Researcher: The target is the thiamine biosynthesis protein ThiS from Bacillaceae: MLLTINGENRHVPQEVDNIEKLLRHLNIQRKILIIQHNDQIVSPENYASAILREGDRIELIHFVGGG

The starting antibody Fv, numbered sequentially along its heavy (HC) and light (LC) chains, is: VH: QVQLVQSGAEVKKPGASVKVSCKASGYTFTTYNMHWVRQAPGQGLEWMGRIYPRSGNTKYAPRLQDRVTMTRDTSTSTVYMELSSLRSEDTAVYYCASLSTRYAYWGQGTTVTVSS VL: DVVMTQSPLSLPVTLGQPASISCKSSQSLNKEILRLLLNWFQQRPGQSPRRLIYQGSKRSPGVPDRFSGSGSGTDFTLKISRVEAEDVGVYYCLQGGYDPYLFGQGTRLEIK

Structure prediction before any mutation:
């Protein structure tokens, strides 16, 4: 499955088909993180329901330094 | 073209419930939040809550949490907002809205009048 | 509780003159997040709202370039460089994109 993640094309296994699995696949901690799926910010309770498809756009917005 | 088409106007008595529908077309319904926003006469916009249609998960404004229920039917691309125990201050225009980072689409509004 | 505060609440303007509307968030956390969540909406009389500005400063498609958004931290501004008759309506800021969504009280723009 081909995704665009932070503007760069990236292949992920076909079984990585939701945002929750994507975060595990990328080894990303969810603290201080905003995720956009096709311009929709996805709340953490919906990560497992946010189904990924071929060509989807993902923005991972990390905040440094906290606030 | 994206369209959000809402059900027609409603007149209700205090203590009743109202259920407003919003049918979406022209985009991927299941992966975009649908919001409900109301506007009392002469007043500002009040966010009521949202639903994520694929999961059915909801988040409600704390002031309305005890009285509002949002549901969806993915087979008809329709969301529903039900407000119970109606009071005269619930008289408003009720909007559904799809609000993403780059674009926003609004329904035409549904007038709900609560009077004795 | 986080609130969005607009000023002024009523804004009479002469045709062709500039207008400026302020919006302040009471939230003191991450200021970069606040900008990403800041929207401006216009509601003309009898119509549904339409978005003018997203991410604090980006114009939505079809919005004239006389509308501009600026700001950082907790303070944001919508400017209209030359007010036209069609600009009459109520303007709302919205901290949205992350729950809960919070509207400002609205600023009613009128031609004097």

Modeller: Every structure and every effect on binding here is computed, not measured.

Researcher: The first trial is LC Leu29→Phe + LC Gly97→Asn. The old residues only graze target Gly67 and Ile41, respectively. What happens?

Modeller: The pair is predicted to weaken binding, so the starting design remains the template. No reliable pose emerges. Both replacements add bulk, which these spots may not accommodate.

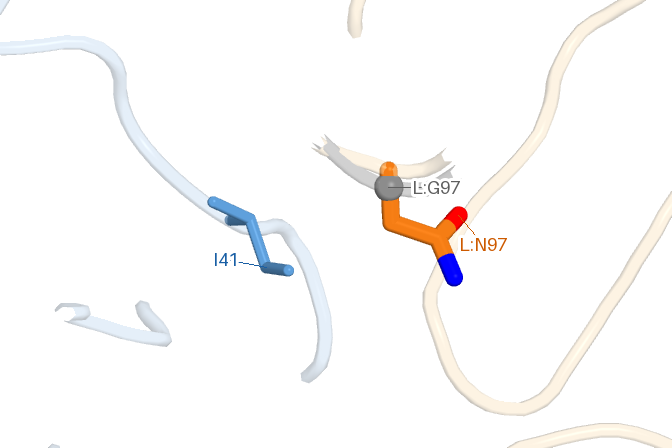
LC Gly97→Asn near target Ile41, with the old side chain gray, the new one orange and target residues blue. Here and below, any dashes link polar atoms that lie close in one sampled model; the text counts only contacts that most of the models share.

Researcher: What about HC Tyr52→Lys + LC Gly97→Arg? The tyrosine rests against target Asn46 and Ser49, and the glycine skims Ile41.

Modeller: This variant is predicted to bind far more weakly, and its placement is uncertain. Losing the ring's flat surface could be costly, as could putting a long, charged side chain beside an isoleucine.

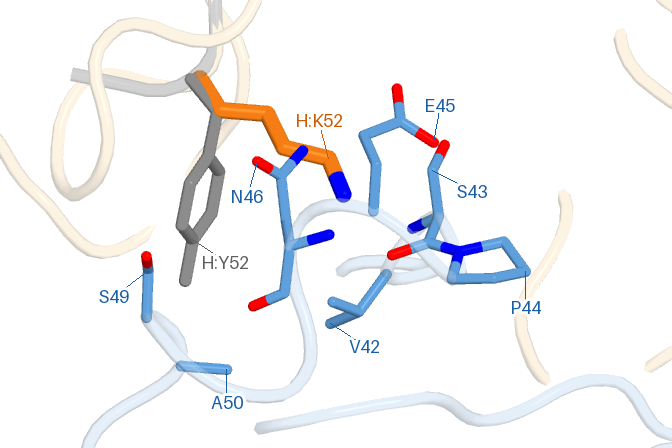
HC Tyr52→Lys on the template's pose, with target residues Val42 to Asn46, Ser49 and Ala50.

Researcher: Next is HC Tyr32→Thr + HC Asn57→Ile. The tyrosine hydrogen-bonds to the target's Asn38 backbone and lies against Gln40. The asparagine hydrogen-bonds to target Asn46 and the Glu45 backbone.

Modeller: Predicted binding is about the same, and the template stays. The antibody docks differently, with HC Thr32 brushing target Arg57 and HC Ile57 finding no lasting partner. The new pose may compensate for the lost bonds.

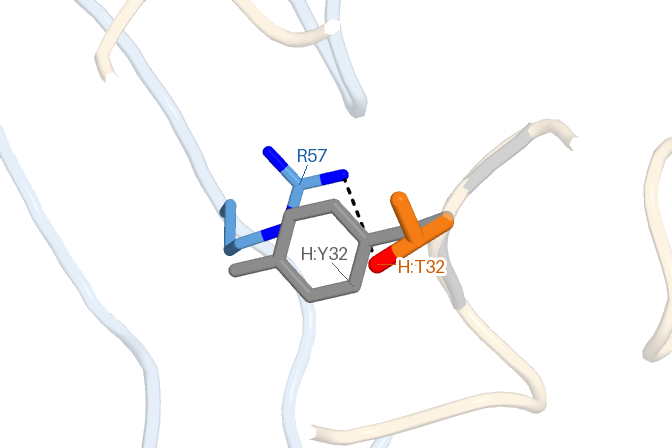
HC Tyr32→Thr near target Arg57, with the old binder laid onto the new pose.

Researcher: In CDR-H3, HC Ser100 just reaches target Asp39, and HC Arg102 leans on it. How does HC Ser100→His + HC Arg102→Phe fare?

Modeller: It is predicted to impair binding severely, leaving no dependable pose. An exposed carboxylate probably suits a small hydroxyl and a positive charge better than bulky rings.

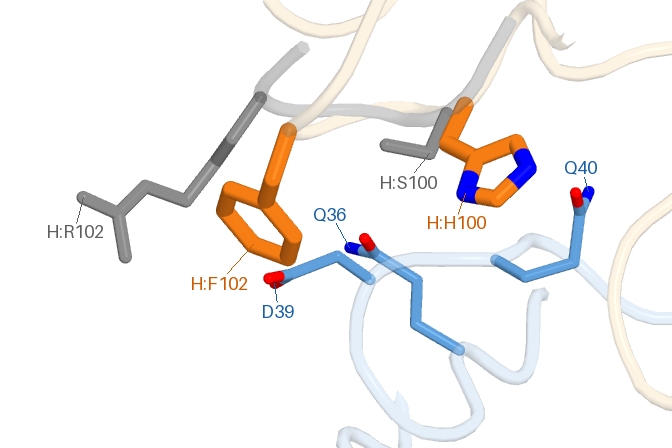
HC Arg102→Phe and HC Ser100→His on the template's pose, with target Gln36, Asp39 and Gln40.

Researcher: And HC Arg54→Trp + LC Asn30→Met? The arginine lies against target Ser49 and Ile51, near the like charge of Arg53. The asparagine hardly touches target Phe63.

Modeller: The variant is predicted to bind much more weakly, with no clear docking. Relieving the charge repulsion might look helpful, but a rigid indole may fit poorly where the flexible arginine lies.

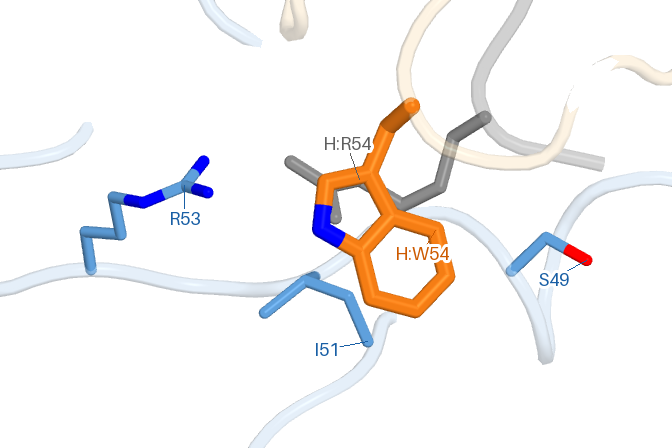
HC Arg54→Trp with target Ser49, Ile51 and Arg53.

Researcher: Consider HC Asn33→Leu + HC Tyr52→Asn. HC Asn33 contacts target Gln40 and bonds to it through its own backbone, while the tyrosine covers target Asn46 and Ser49.

Modeller: Together they are predicted to weaken binding greatly, and the pose is unresolved. Leucine could still offer the backbone bond, so I suspect the missing ring over the target's short helix.

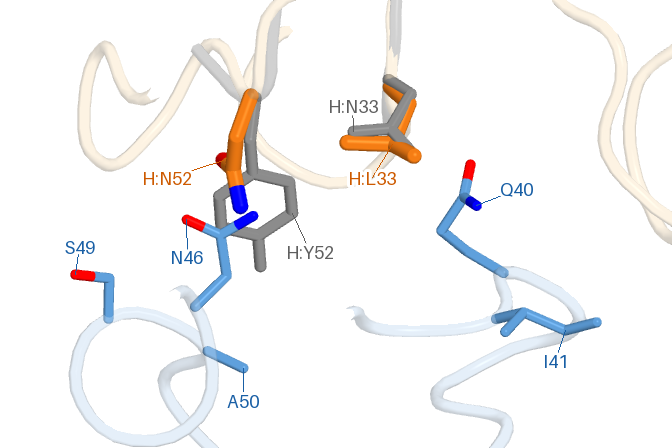
HC Asn33→Leu and HC Tyr52→Asn on the template's pose, with target Gln40, Ile41, Asn46, Ser49 and Ala50.

Researcher: What does HC Asn57→Asp + LC Asn30→Asp do? The first asparagine bonds to target Glu45 and Asn46, and the second grazes Phe63.

Modeller: Predicted binding hardly changes, so neither is kept. In a different pose, HC Asp57 forms a salt bridge with target Arg53, and LC Asp30 has no steady partner. An acid near target Glu45 might encourage that shift.

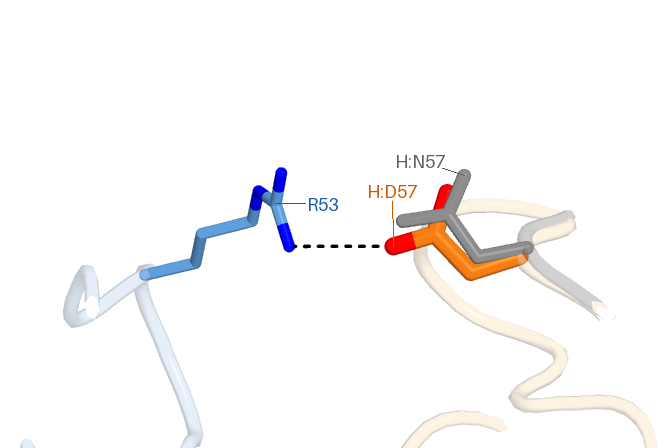
HC Asn57→Asp with target Arg53, the old binder laid onto the new pose.

Researcher: In CDR-L1, LC Leu36 sits against target Ile61, and LC Leu37 lightly touches Ile41. What of LC Leu36→Tyr + LC Leu37→Gly?

Modeller: That is predicted to impair binding heavily, with no trustworthy pose. Glycine removes a hydrophobic side chain and may loosen the loop, though this trial cannot separate the two mutations.

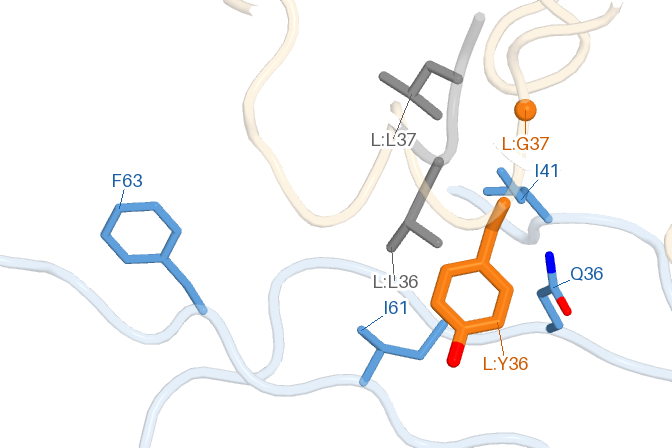
LC Leu36→Tyr and LC Leu37→Gly with target Gln36, Ile41, Ile61 and Phe63.

Researcher: Now HC Tyr52→Asn + HC Ser55→Asp. The ring covers target Asn46 and Ser49, and the serine hydrogen-bonds to Asn46.

Modeller: This design is predicted to bind far more weakly and cannot be placed reliably. Every variant lacking HC Tyr52 has fared badly, suggesting that the ring matters, although each carries a second mutation.

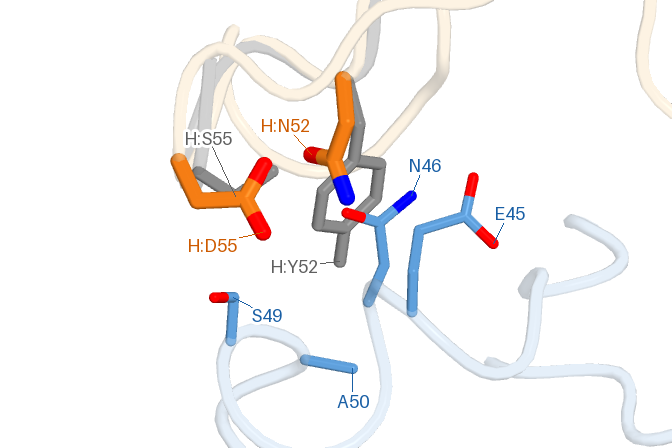
HC Tyr52→Asn and HC Ser55→Asp on the template's pose, with target Glu45, Asn46, Ser49 and Ala50.

Researcher: How about LC Asn30→Pro + LC Asp99→Asn? The asparagine skims target Phe63. The aspartate hydrogen-bonds to target Ser43 and sits near the like charge of Glu45.

Modeller: The pair is predicted to weaken binding, and no firm pose appears. Proline may distort CDR-L1, or the neutral amide may accept the serine's hydrogen bond less well.

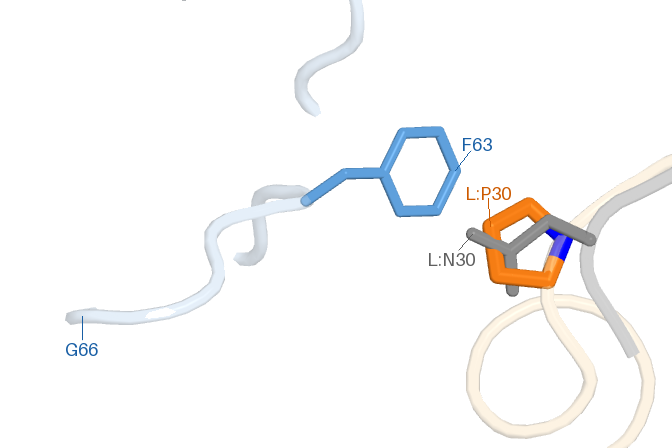
LC Asn30→Pro with target Phe63 and Gly66.

Researcher: Then HC Arg54→Tyr + HC Ser100→Tyr, where the arginine meets target Ser49 and Ile51, and the serine grazes Asp39?

Modeller: They are predicted to impair binding sharply, again without a settled pose. Rings have appeared in poor variants at both positions before, so crowding is plausible.

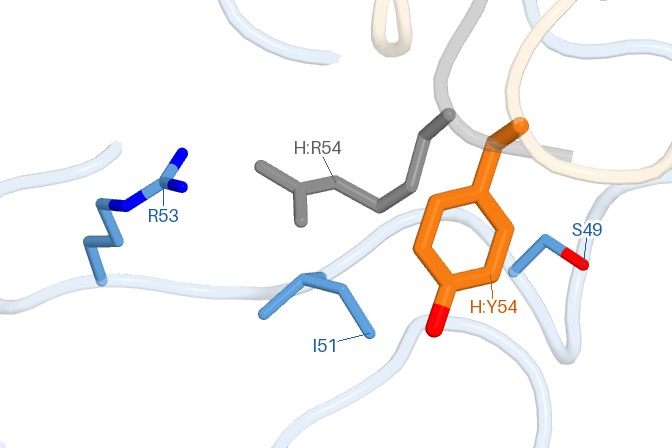
HC Arg54→Tyr with target Ser49, Ile51 and Arg53.

Researcher: Next comes HC Asn33→Tyr + LC Tyr98→Trp. The asparagine has its contact and backbone bond with target Gln40, while the CDR-L3 tyrosine only brushes Ile41.

Modeller: This pair is predicted to strengthen binding and becomes the template. LC Trp98 nestles against target Ile34, Ser43 and Pro44, and HC Tyr33 rests on Gln40 without the backbone bond. HC Arg50 trades its salt bridge with target Glu45 for a hydrogen bond to Asn46. HC Arg54 gains a bond to the target's Ile51 backbone, while HC Tyr32 loses its hold on Asn38 and Gln40. The broader indole probably covers more hydrophobic surface, but either mutation could contribute.

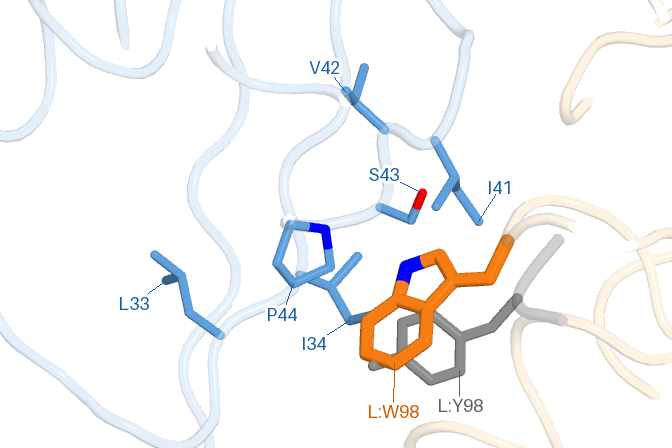
LC Tyr98→Trp with target Leu33, Ile34 and Ile41 to Pro44.

Researcher: On that template, HC Asn57 hydrogen-bonds to target Ser49, and LC Ile33 lies against Ile34 and Phe63. What follows from HC Asn57→Pro + LC Ile33→Met?

Modeller: Predicted binding is essentially unchanged, so the template stands. HC Pro57 touches target Ser49 without the bond, LC Met33 keeps the isoleucine's partners, and LC Leu36 gains contact with target Ile61. One hydrophobic side chain seems able to substitute for another here.

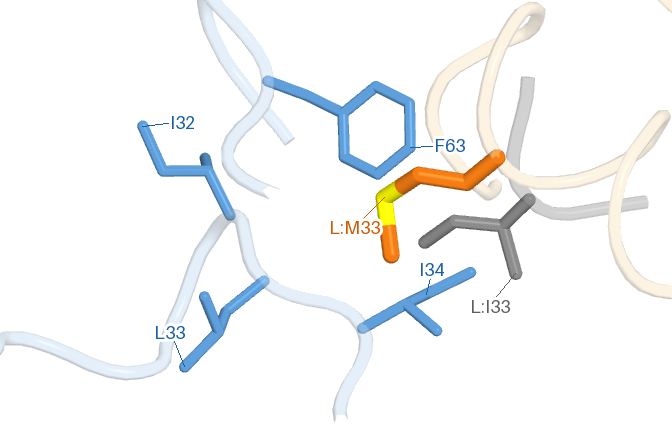
LC Ile33→Met with target Ile32, Leu33, Ile34 and Phe63.

Researcher: And HC Thr31→Asn + HC Tyr32→Arg, in CDR-H1? The threonine rests on target Asn38, and the tyrosine now only skirts Asn38 and Asp39.

Modeller: The variant is predicted to bind more tightly, and both mutations are carried forward. HC Asn31 still meets target Asn38, while HC Arg32 grazes Asn38, Asp39 and Gln40. These contacts do not explain the gain, though a positive charge near the aspartate might help.

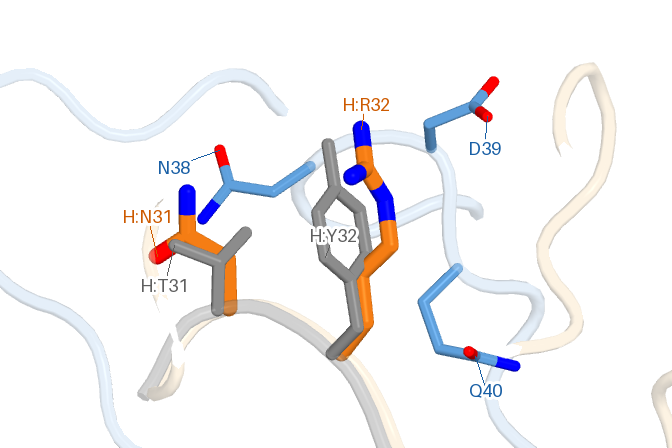
HC Thr31→Asn and HC Tyr32→Arg with target Asn38, Asp39 and Gln40.

Researcher: What about HC Tyr33→Glu + LC Trp98→Tyr? The tyrosine lies on target Gln40, and the tryptophan on Ile34, Ser43 and Pro44.

Modeller: That is predicted to weaken binding drastically, with no convincing pose. It suggests that at least one of those large rings matters, though an acid near target Asp39 could also hurt.

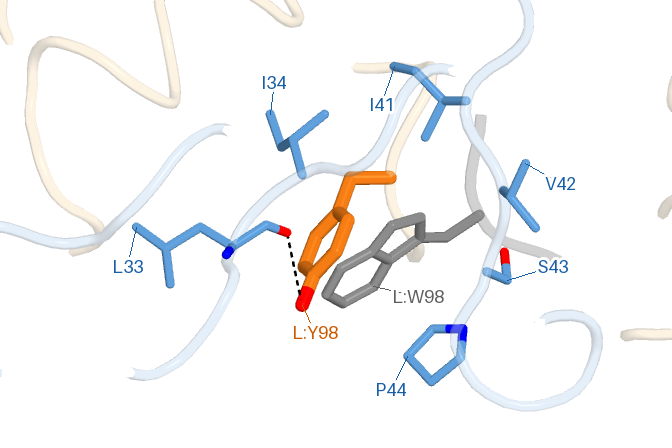
LC Trp98→Tyr with target Leu33, Ile34 and Ile41 to Pro44.

Researcher: Take HC Arg54→Ile + HC Thr101→Asn. The arginine now bonds to the target's Ile51 backbone, lies against Ile51 and Arg53, and forms a salt bridge with Asp56. The threonine touches and hydrogen-bonds to target Gln36 and Asp39.

Modeller: This variant is predicted to bind much more weakly. HC Ile54 touches target Ser49 and Ile51 but makes neither polar link. HC Asn101 keeps the hydrogen bonds but no longer presses against target Gln36, and HC Ser100 lets go of Asp39. New bonds from CDR-H1 apparently cannot compensate, and the arginine's lost links are a likely cost.

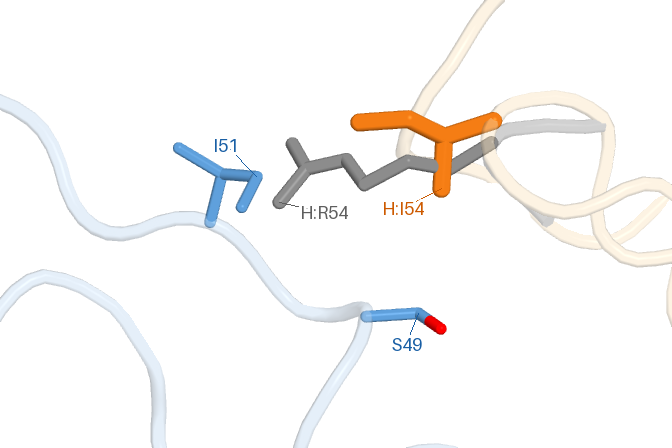
HC Arg54→Ile with target Ser49 and Ile51, the old binder laid onto the new pose.

Researcher: How does HC Asn57→Asp + LC Leu36→Tyr fare? The asparagine now scarcely reaches target Ser49, and the leucine contacts Ile34 and Phe63.

Modeller: It is predicted to improve binding and becomes the template. HC Asp57 hydrogen-bonds to target Ser49, and LC Tyr36 spans Ile34, Ile61 and Phe63, probably covering those hydrophobic strands more fully. HC Arg102 loses some packing against target Asp39. Both mutations appeared earlier without a gain, so their partners or the template evidently matter.

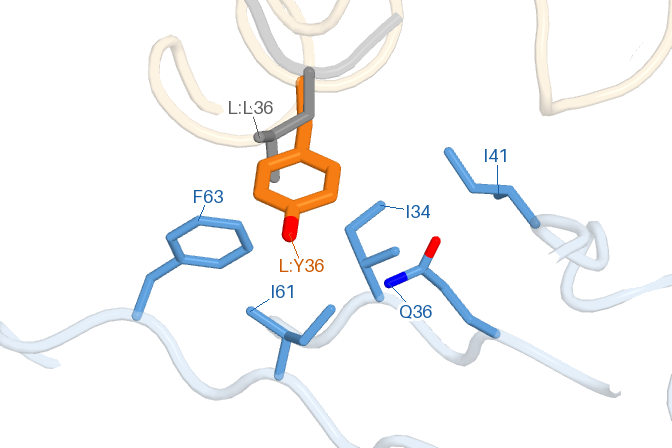
LC Leu36→Tyr with target Ile34, Gln36, Ile41, Ile61 and Phe63.

Researcher: And HC Arg54→Lys + LC Tyr36→Leu? The arginine holds target Ile51 and Asp56, and the tyrosine covers Ile34, Ile61 and Phe63.

Modeller: The pair is predicted to impair binding greatly and is dropped. No reliable pose remains. Leucine served in earlier templates, so I suspect the lysine, which keeps the charge but lacks arginine's broad hydrogen-bonding group.

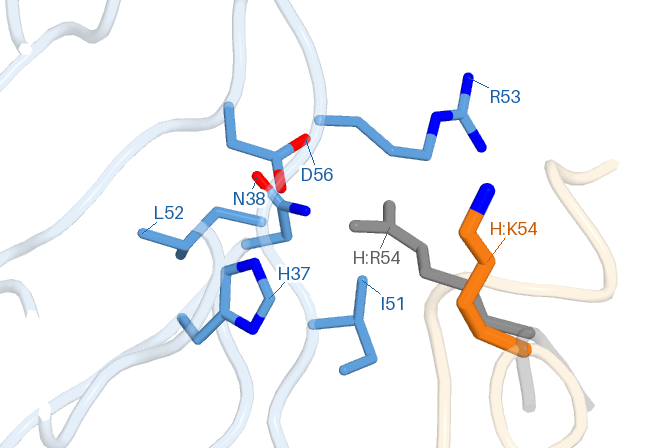
HC Arg54→Lys with target His37, Asn38, Ile51, Leu52, Arg53 and Asp56.

Researcher: Which design comes out best?

Modeller: The one carrying HC Thr31→Asn + HC Tyr32→Arg + HC Asn33→Tyr + HC Asn57→Asp + LC Leu36→Tyr + LC Tyr98→Trp. It is predicted to bind far more tightly than the start, with a confidently modelled interface: VH: QVQLVQSGAEVKKPGASVKVSCKASGYTFTNRYMHWVRQAPGQGLEWMGRIYPRSGDTKYAPRLQDRVTMTRDTSTSTVYMELSSLRSEDTAVYYCASLSTRYAYWGQGTTVTVSS VL: DVVMTQSPLSLPVTLGQPASISCKSSQSLNKEILRYLLNWFQQRPGQSPRRLIYQGSKRSPGVPDRFSGSGSGTDFTLKISRVEAEDVGVYYCLQGGWDPYLFGQGTRLEIK

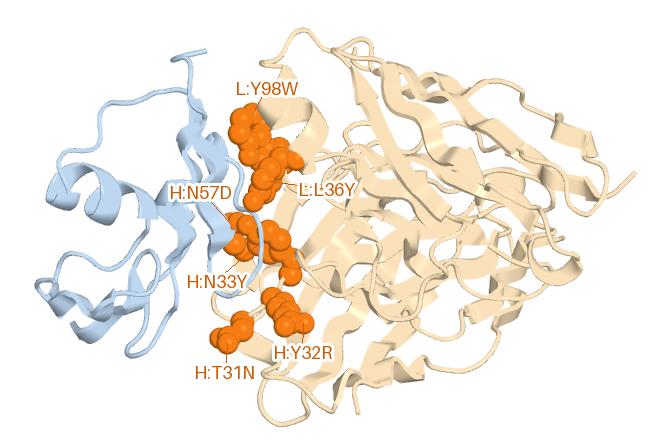
The final complex, with the target pale blue, the binder pale orange and side chains that differ from the start as orange spheres.

Researcher: What does this target want from a binder?

Modeller: The predictions favor hydrophobic cover over target Ile32, Ile34, Ile41, Pro44, Ile61 and Phe63, supplied by LC Ile33 and LC Leu37 and the rings of LC Tyr36 and LC Trp98. Around target Gln36 and Asp39, they favor the small hydrogen-bonding HC Ser100 and HC Thr101, with HC Arg102 supplying a salt bridge. HC Tyr33 covers target Gln40, and HC Arg54 links Ile51 and Asp56. Polar partners suit target Ser43, Asn46 and Ser49, here LC Asp99, HC Arg50 and HC Asp57, although HC position 57 tolerates variety.

The predictions argue against replacing HC Arg54 or HC Tyr52, placing rings at HC position 100, or enlarging LC Gly97. Since every mutation comes paired with another, each of these preferences is an inference.